The target is a DUF86 domain-containing protein from Geobacteraceae.

Target sequence: MSSERDIRDYLVDMNDALQSIREFTQDMSYDEFCNDKKTIYAVTRAFEILGEAAKHVDEGTRCRYPGVPWRMIAGMRDKLIHEYFGIALDIVWSSVQEDLPELQRDLEPVLEELVKNYA

Starting minibinder sequence: MSEFERLLDEIEEALDEALEDGDPDLGLHLWSAKNRAKTNPTPETKARLRRLYARFKRLRRRRRR

Here is the predicted structure of the unmutated complex.
Amino acid sequence: MSSERDIRDYLVDMNDALQSIREFTQDMSYDEFCNDKKTIYAVTRAFEILGEAAKHVDEGTRCRYPGVPWRMIAGMRDKLIHEYFGIALDIVWSSVQEDLPELQRDLEPVLEELVKNYA
Amino acid sequence: MSEFERLLDEIEEALDEALEDGDPDLGLHLWSAKNRAKTNPTPETKARLRRLYARFKRLRRRRRR
Repeated sequence: MSSERDIRDYLVDMNDALQSIREFTQDMSYDEFCNDKKTIYAVTRAFEILGEAAKHVDEGTRCRYPGVPWRMIAGMRDKLIHEYFGIALDIVWSSVQEDLPELQRDLEPVLEELVKNYA
Repeated sequence: MSEFERLLDEIEEALDEALEDGDPDLGLHLWSAKNRAKTNPTPETKARLRRLYARFKRLRRRRRR
């Protein structure tokens, strides 16, 4: 039975999911994204992994790194699963293009402090 | 309290409401812009935040109908 307590695994999952979203949408236009159901599903799965991992990050860590939108990310998982692809796809697209790279950079010090230094 | 500080408080409250209402997709971009303007308050970051907040409010109203 696997351990539920290793925050480092959850943080790695978050970083990997962010990287996957960037790769899945690389060299894609907004119009192509909206018409590519496979890519929308892949992005949704990556947000699911990101959201589940974020839920397992303890409140102390969340408070130390308030630049990461822990609760908003967790909520995105539930919203994107087949409910309303068309309502906010332009906002999701804007976030993927403009905000997730910055979020990945903001997550780097968390990874360095808690994962790389404690390995 | 400055006008900008009041705006930040207003936006934080609106984002909390959006999360409770099941609208995190509408708020993610706005949340990022809020944090950027809070840590680096320039005319540019503030202006972008105001534009994104206005758009966020329009989209929220559309969903509430």

All structures and outcomes here are computed predictions, not measurements.

## Mutant 1

On the binder's second helix, Asp25 touches the target's Met76, Lys79 and Ala88, and Leu28 touches the target's Pro69, Met72 and Ser95. How do Asp25Ile and Leu28Met affect the bound state?

Result: The predicted bound state is greatly stabilised, and this mutant becomes the template, the design that further mutations build on. Ile25 reaches target Phe47 and Val92, while Met28 meets Met76. Hydrophobic side chains probably suit this patch better than a carboxylate, though neither mutation is tested alone.

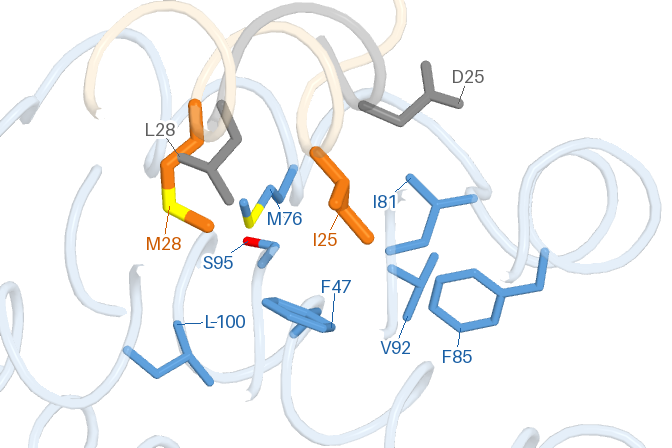
Asp25Ile and Leu28Met, with old side chains gray, new ones orange, and target residues including Phe47, Met76 and Val92 blue. Throughout, dashed lines are the polar contacts of just the one model drawn; a bond that most other predictions lack is treated as absent in the text.

## Mutant 2

Binder Gly27 grazes target Met72, and Trp31 lies against target Gly67, Val68 and Pro69. Are Gly27Ala and Trp31Phe harmful or helpful?

Result: Harmful, the prediction suggests, so the template stays. Both new residues touch target Met72, but Phe31 lets go of Gly67 and Val68, which may outweigh that gain.

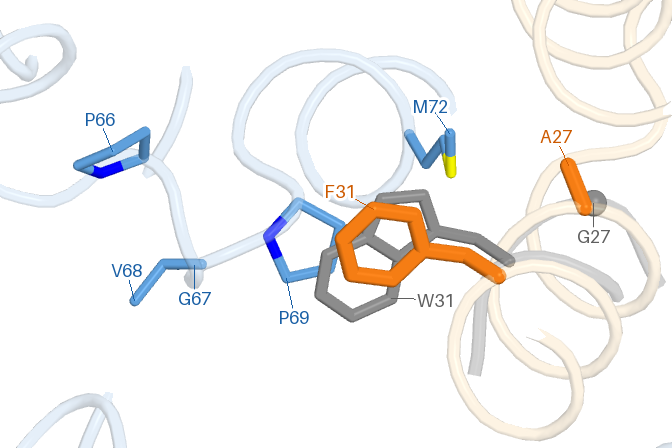
Gly27Ala and Trp31Phe beside target Gly67, Val68, Pro69 and Met72.

## Mutant 3

Binder Met28 rests on target Met76, and Arg36 forms salt bridges with target Glu98, Asp99 and Glu102. With Met28Asn and Arg36Lys, does the template lose or gain affinity?

Result: It loses much of its predicted affinity, and no reliable binding pose emerges. A polar amide in a hydrophobic site is a plausible cause, though the lysine could contribute.

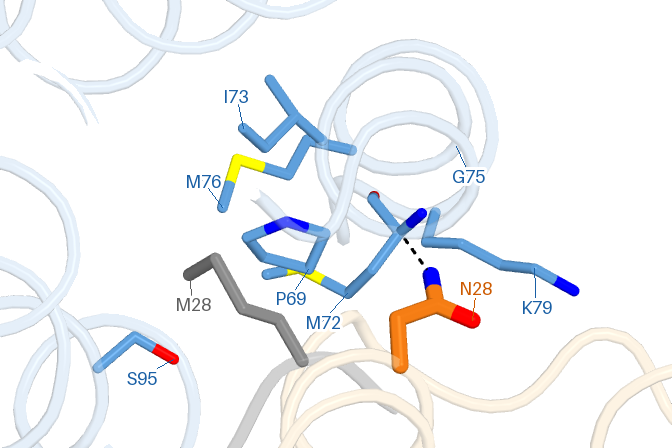
Met28Asn among target Pro69, Met72 and Met76.

## Mutant 4

Leu19, on the binder's first helix, touches target Arg71 and Met72. Arg55, on its third, pairs with target Asp90 and touches Ile91. What is the binding outcome of Leu19Gln and Arg55Val?

Result: A large predicted reduction. The binder cannot be placed with confidence, perhaps because it gives up hydrophobic packing and a salt bridge together.

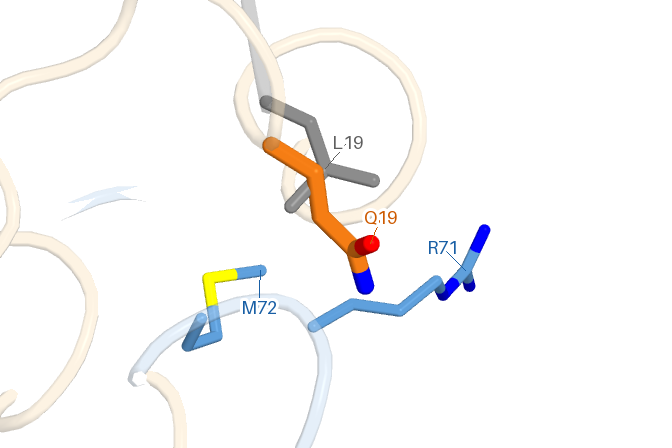
Leu19Gln, laid onto the template's pose, beside target Arg71 and Met72.

## Mutant 5

Binder Glu10, in the first helix, has no steady target contact, while Trp31 covers target Gly67, Val68 and Pro69. Do Glu10Arg and Trp31Phe hurt binding?

Result: Yes, predicted binding suffers badly. Phe31 keeps those partners and Arg10 finds none, while binder His29 loses target Ile91. The contacts do not explain so large a drop.

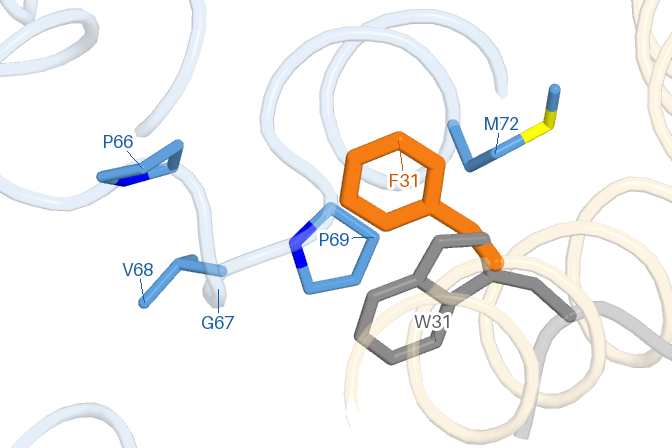
Trp31Phe against target Gly67, Val68 and Pro69.

## Mutant 6

Binder His29 touches target Ile91, Ser94 and Ser95 and hydrogen-bonds to Asp99; Trp31 lies along target Gly67 to Pro69. What do His29Arg and Trp31His do to the bound state?

Result: The modelled bound state is destabilised. Arg29 forms salt bridges with target Glu98 and Asp99, and His31 touches target Pro69 and Met72. The new charge pairs may not repay the lost packing, especially as binder Arg48 loses its bridge to Glu98.

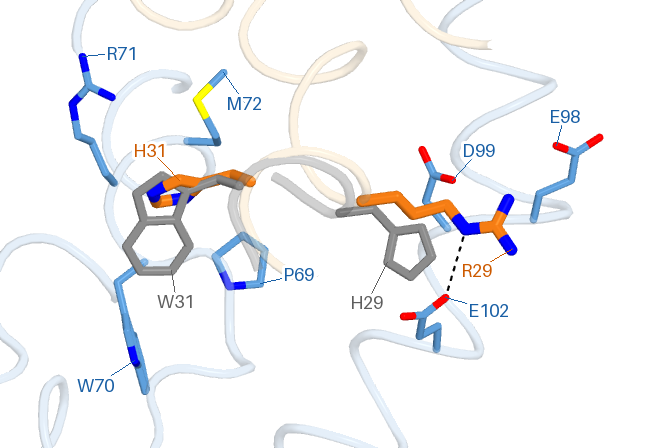
His29Arg and Trp31His near target Pro69, Met72, Glu98 and Asp99, with the old binder laid onto the new pose.

## Mutant 7

Binder Arg36 pairs with target Glu98, Asp99 and Glu102, and binder Arg48 with Glu98. Do Arg36Lys and Arg48Tyr harm or help?

Result: Neither, by prediction, and the template is kept. Lys36 still pairs with target Glu98 and Glu102, while Tyr48 only brushes Ser94. Lysine seems adequate here, which points to Met28Asn as the problem in mutant 3.

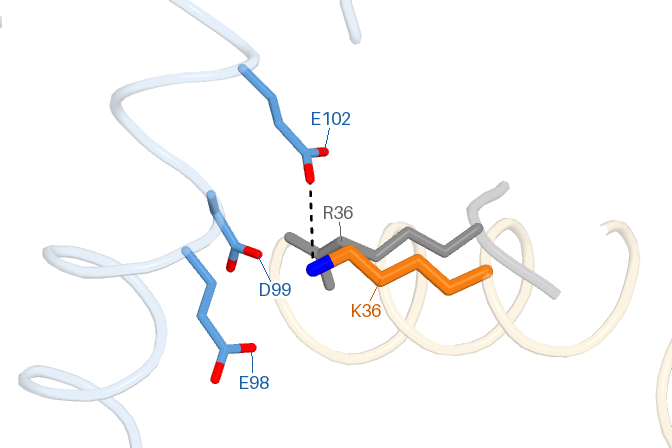
Arg36Lys facing target Glu98, Asp99 and Glu102.

## Mutant 8

Gly22, in a binder loop, skims target Lys79, and Arg55 contacts target Asp90 and Ile91. Is affinity lost or gained with Gly22Ser and Arg55Glu?

Result: Predicted affinity falls sharply. Neither new residue holds a target contact, and binder Ile25 shifts off target Phe47 and Val92. Repulsion between Glu55 and Asp90 may be responsible, as may a loop deprived of its flexible glycine.

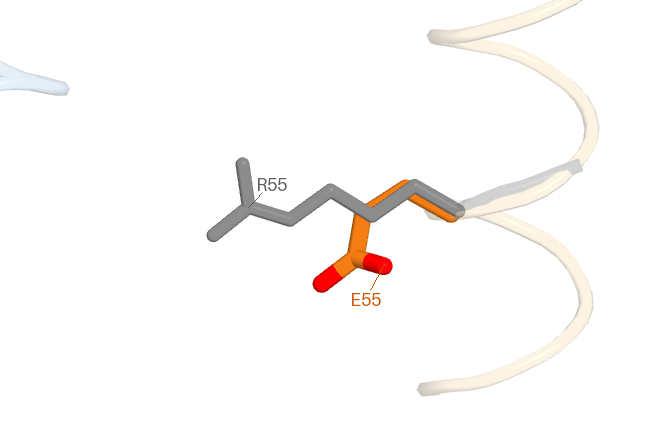
Arg55Glu, with the old binder laid onto the new pose and no target residue near enough to draw.

## Mutant 9

Binder Glu20 makes a backbone hydrogen bond with target Lys79, His29 bonds to target Asp99, and Trp31 covers target Gly67 to Pro69. What is the outcome of Glu20Asp, His29Arg and Trp31His?

Result: A large reduction in predicted binding, with no dependable pose. Only Glu20Asp separates this from mutant 6, so it appears to add damage, possibly because aspartate favors helices less than glutamate.

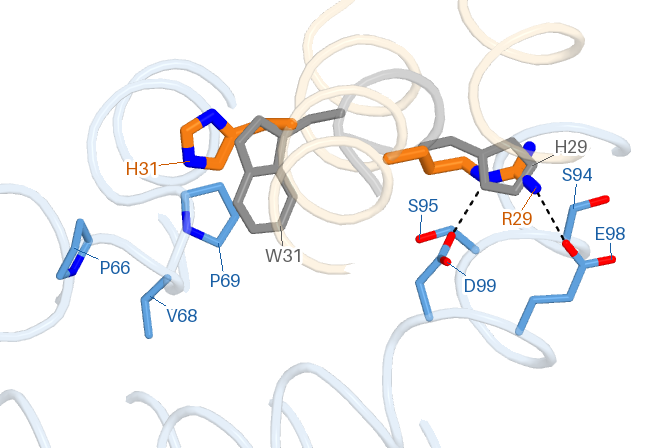
His29Arg and Trp31His near target Pro69, Ser95 and Asp99.

## Mutant 10

Binder Ser32 touches target Asp99, Gly27 grazes target Met72, and Trp31 rests on target Gly67 to Pro69. Would Gly27Ala, Trp31Phe and Ser32Met hurt binding?

Result: No, they are predicted to help, and all three enter the template. Ala27 and Phe31 touch target Met72, while Met32 spans target Pro69, Asp99, Glu102 and Leu103. Comparison with mutant 2 credits Ser32Met, whose long side chain probably fills space that serine cannot reach.

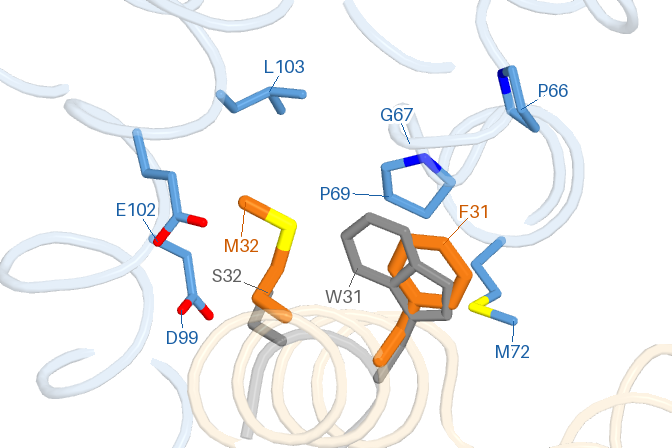
Trp31Phe and Ser32Met with target Pro69, Met72, Asp99, Glu102 and Leu103.

## Mutant 11

Binder Ile11 has no lasting target contact, and Phe31 touches target Gly67, Val68, Pro69 and Met72. How do Ile11Ala and Phe31His affect the bound state?

Result: The computed bound state is essentially unaltered, and neither mutation is kept. Ala11 stays out of the interface and His31 retains target Pro69 and Met72, suggesting that another ring can serve in this template.

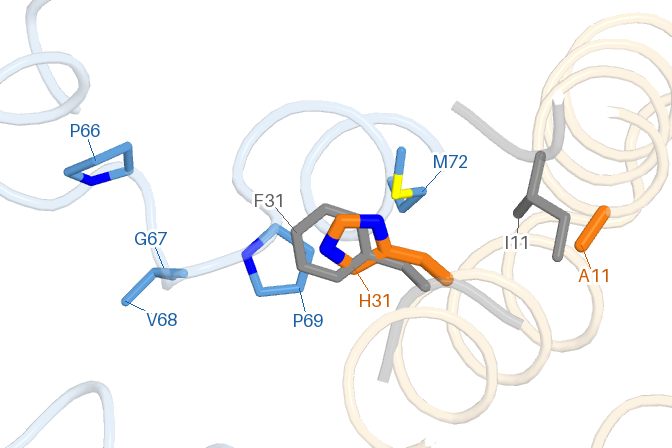
Phe31His and Ile11Ala, shown with target Gly67, Pro69 and Met72.

## Mutant 12

Binder Asp21 brushes target Lys79, Ile25 sits against target Phe47, Leu80 and Val92, and His29 meets target Ile91, Ser94 and Asp99. Are Asp21Glu, Ile25Ser and His29Tyr harmful or helpful?

Result: Very harmful in the prediction, which leaves the pose uncertain. Serine probably leaves the hydrophobic patch unfilled and tyrosine may crowd histidine's site, but the effects cannot be separated.

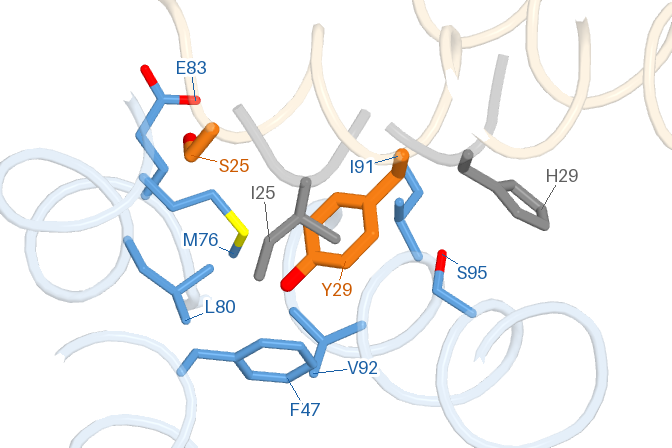
Ile25Ser and His29Tyr near target Phe47, Leu80, Ile91 and Val92.

## Mutant 13

Binder Arg55 pairs with target Asp90 and touches Ile91, while Arg63 just reaches target Glu83. Do Arg55Ala and Arg63Lys cost affinity or add it?

Result: They cost predicted affinity. Neither replacement holds on to the target. Losing the Asp90 salt bridge is the likely reason, consistent with the valine and glutamate tried at position 55.

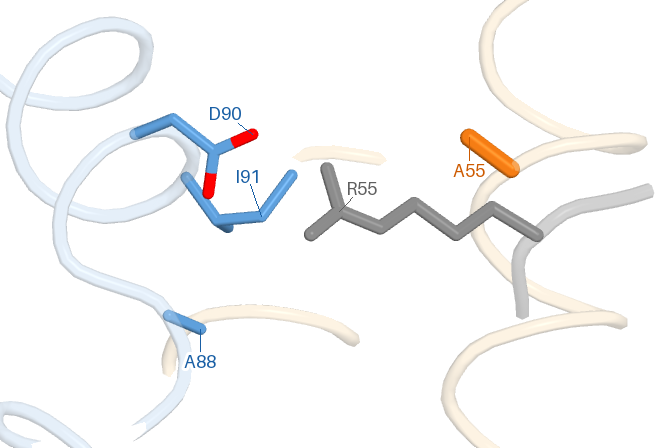
Arg55Ala beside target Ala88, Asp90 and Ile91.

## Mutant 14

Binder Met32 contacts target Pro69, Asp99, Glu102 and Leu103, and Arg36 pairs with both of those acids. What is the binding outcome of Met32Ser and Arg36Glu?

Result: A steep predicted reduction, without a trustworthy pose. Mutant 2, which has a pose, differs only in keeping Arg36, so the target's acidic cluster probably repels Glu36.

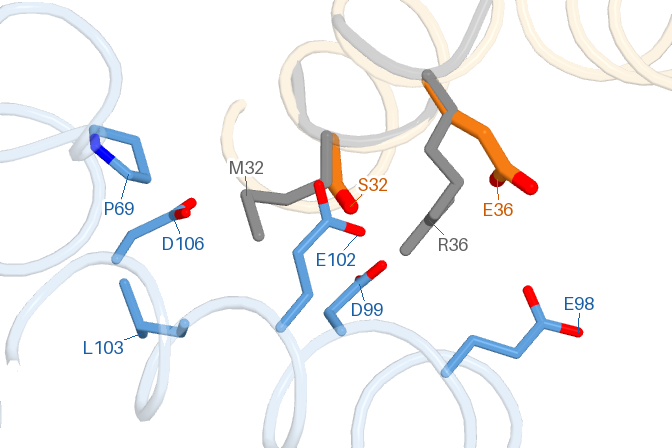
Met32Ser and Arg36Glu, laid onto the template's pose, near target Glu98, Asp99, Glu102 and Leu103.

## Mutant 15

Binder Asp21 lightly touches target Lys79, while His29 lies against target Ile91 and Ser94 and hydrogen-bonds to Asp99. Do Asp21Ser and His29Asn hurt binding?

Result: Yes, modelled binding suffers greatly. Ser21 has no stable partner, and Asn29 trades histidine's contacts for a hydrogen bond to target Ser95. The smaller amide probably cannot replace the ring's packing.

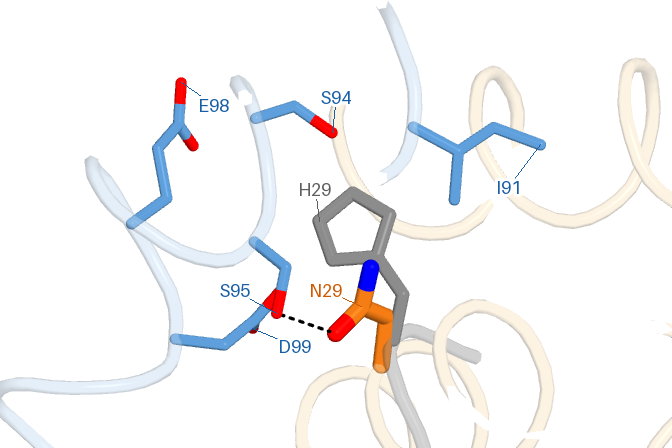
His29Asn among target Ile91, Ser94, Ser95 and Asp99.

## Mutant 16

Leu15, on the binder's first helix, touches target Met72, while Arg58, on its third, has no steady target partner. What is the impact of Leu15Ile and Arg58Glu on the bound state?

Result: The predicted bound state is stabilised, and both mutations join the template. Ile15 still touches Met72, and Glu58 stays out of contact. Binder Arg36 gains a salt bridge to target Glu98 and Leu59 meets target Ala88, but backbone hydrogen bonds to target Lys79 disappear. The mutated residues' own contacts do not explain the gain; a subtle repositioning might.

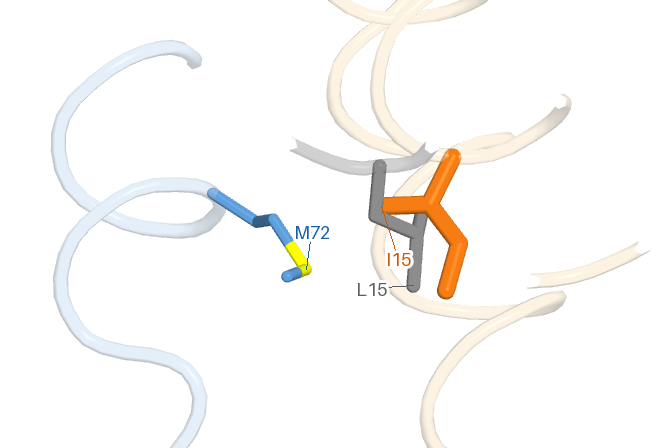
Leu15Ile beside target Met72.

## Mutant 17

Binder His29 now contacts target Ile91, Ser94, Ser95, Glu98 and Asp99, and Leu59 touches target Ala88. Are His29Asn and Leu59Val harmful or helpful?

Result: Very harmful, as computed. Asn29 only skims its site and lacks the Asp99 hydrogen bond, while Val59 merely brushes target Ile91. Both side chains seem too short to maintain the packing.

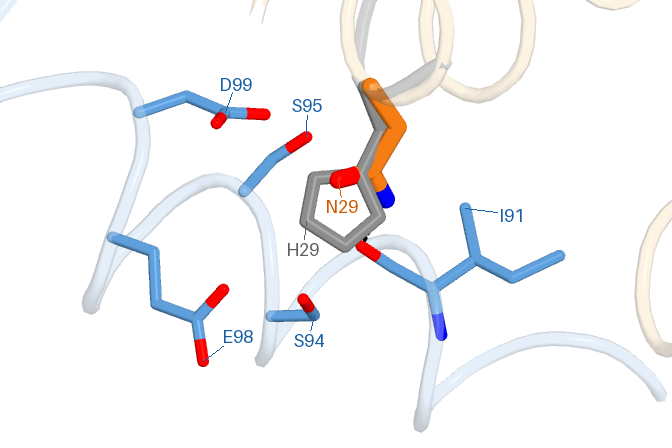
His29Asn facing target Ile91, Ser94, Glu98 and Asp99.

## Mutant 18

Binder Pro24 nestles against target Gly75, Met76, Lys79 and Leu80, and His29 reaches from target Ile91 to Asp99. With Pro24Glu and His29Asn, does the template lose or gain affinity?

Result: It loses a great deal of predicted affinity. Glu24 pairs with target Arg77 but leaves Lys79 and Leu80, and Asn29 keeps only the hydrogen bond to target Asp99. These polar links apparently cannot make up for the lost packing.

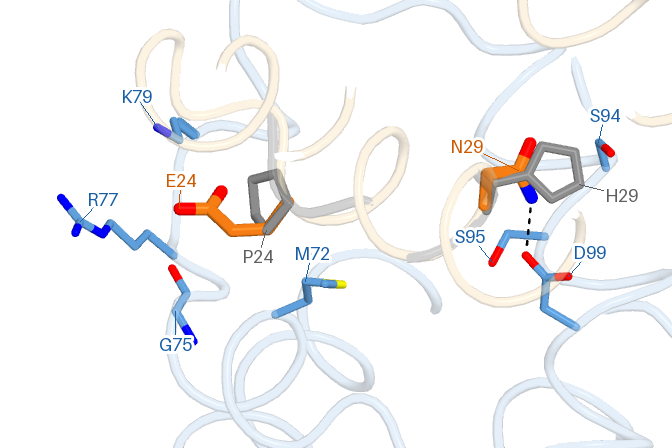
Pro24Glu and His29Asn with target Gly75, Arg77, Lys79 and Asp99.

## Mutant 19

Binder Leu19 touches target Arg71 and Met72, Pro24 lies on the target helix from Gly75 to Leu80, and Ile25 meets target Phe47, Leu80 and Val92. What is the binding outcome of Leu19Tyr, Pro24Phe and Ile25Trp?

Result: A predicted reduction. Tyr19 keeps leucine's partners, Phe24 adds target Met72, and Trp25 adds target Met76 and Tyr84, but the latter two lose Leu80. Binder Ile15, His29 and Leu59 also lose contacts, so the bulky rings may wedge the surfaces apart.

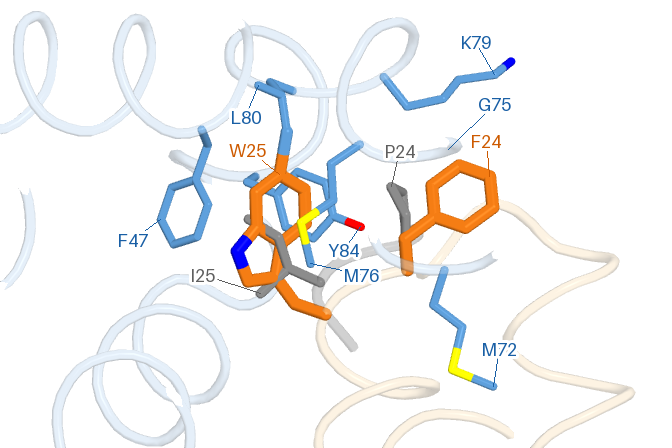
Pro24Phe and Ile25Trp among target Phe47, Met76, Leu80 and Tyr84.

## What the predictions favor

The best design is mutant 16, predicted to bind far better than the start. It carries Leu15Ile, Asp25Ile, Gly27Ala, Leu28Met, Trp31Phe, Ser32Met and Arg58Glu.

Final sequence: MSEFERLLDEIEEAIDEALEDGDPILAMHLFMAKNRAKTNPTPETKARLRRLYARFKELRRRRRR

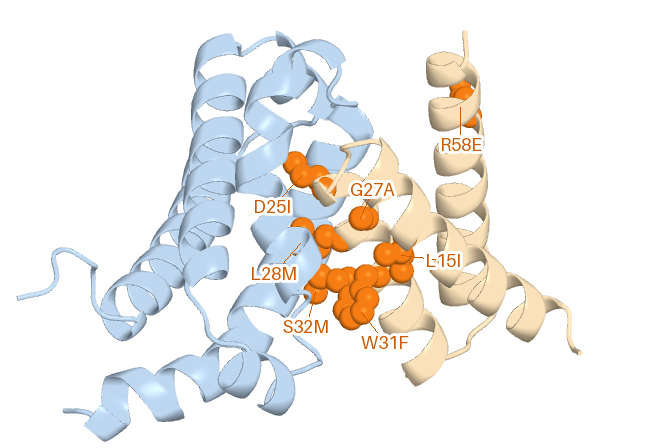
The final complex, with the target pale blue, the binder pale orange and side chains that differ from the start as orange spheres.

The binder's second helix carries most of the interface. The predictions favor moderately sized hydrophobic side chains there: Pro24 against target Gly75 and Leu80, Ile25 against target Phe47 and Val92, Met28 against target Met76, and Met32 reaching target Leu103. A ring at binder position 31 covers target Pro69, while binder Ile15, Leu19 and Ala27 gather around target Met72.

The target's acidic residues call for binder His29, which combines packing with a hydrogen bond to target Asp99, a positive side chain at position 36 facing target Glu98 and Glu102, and Arg55 opposite target Asp90. Every mutant that replaces His29 or Arg55 fares worse, although each also carries another mutation.

The predictions argue against acids at binder positions 36 and 55, small polar residues at 25, 28 and 32, and large aromatics at 19, 24 and 25 together. Since the mutations come in groups, most of these preferences are inferences, and the best-isolated gain is methionine at position 32.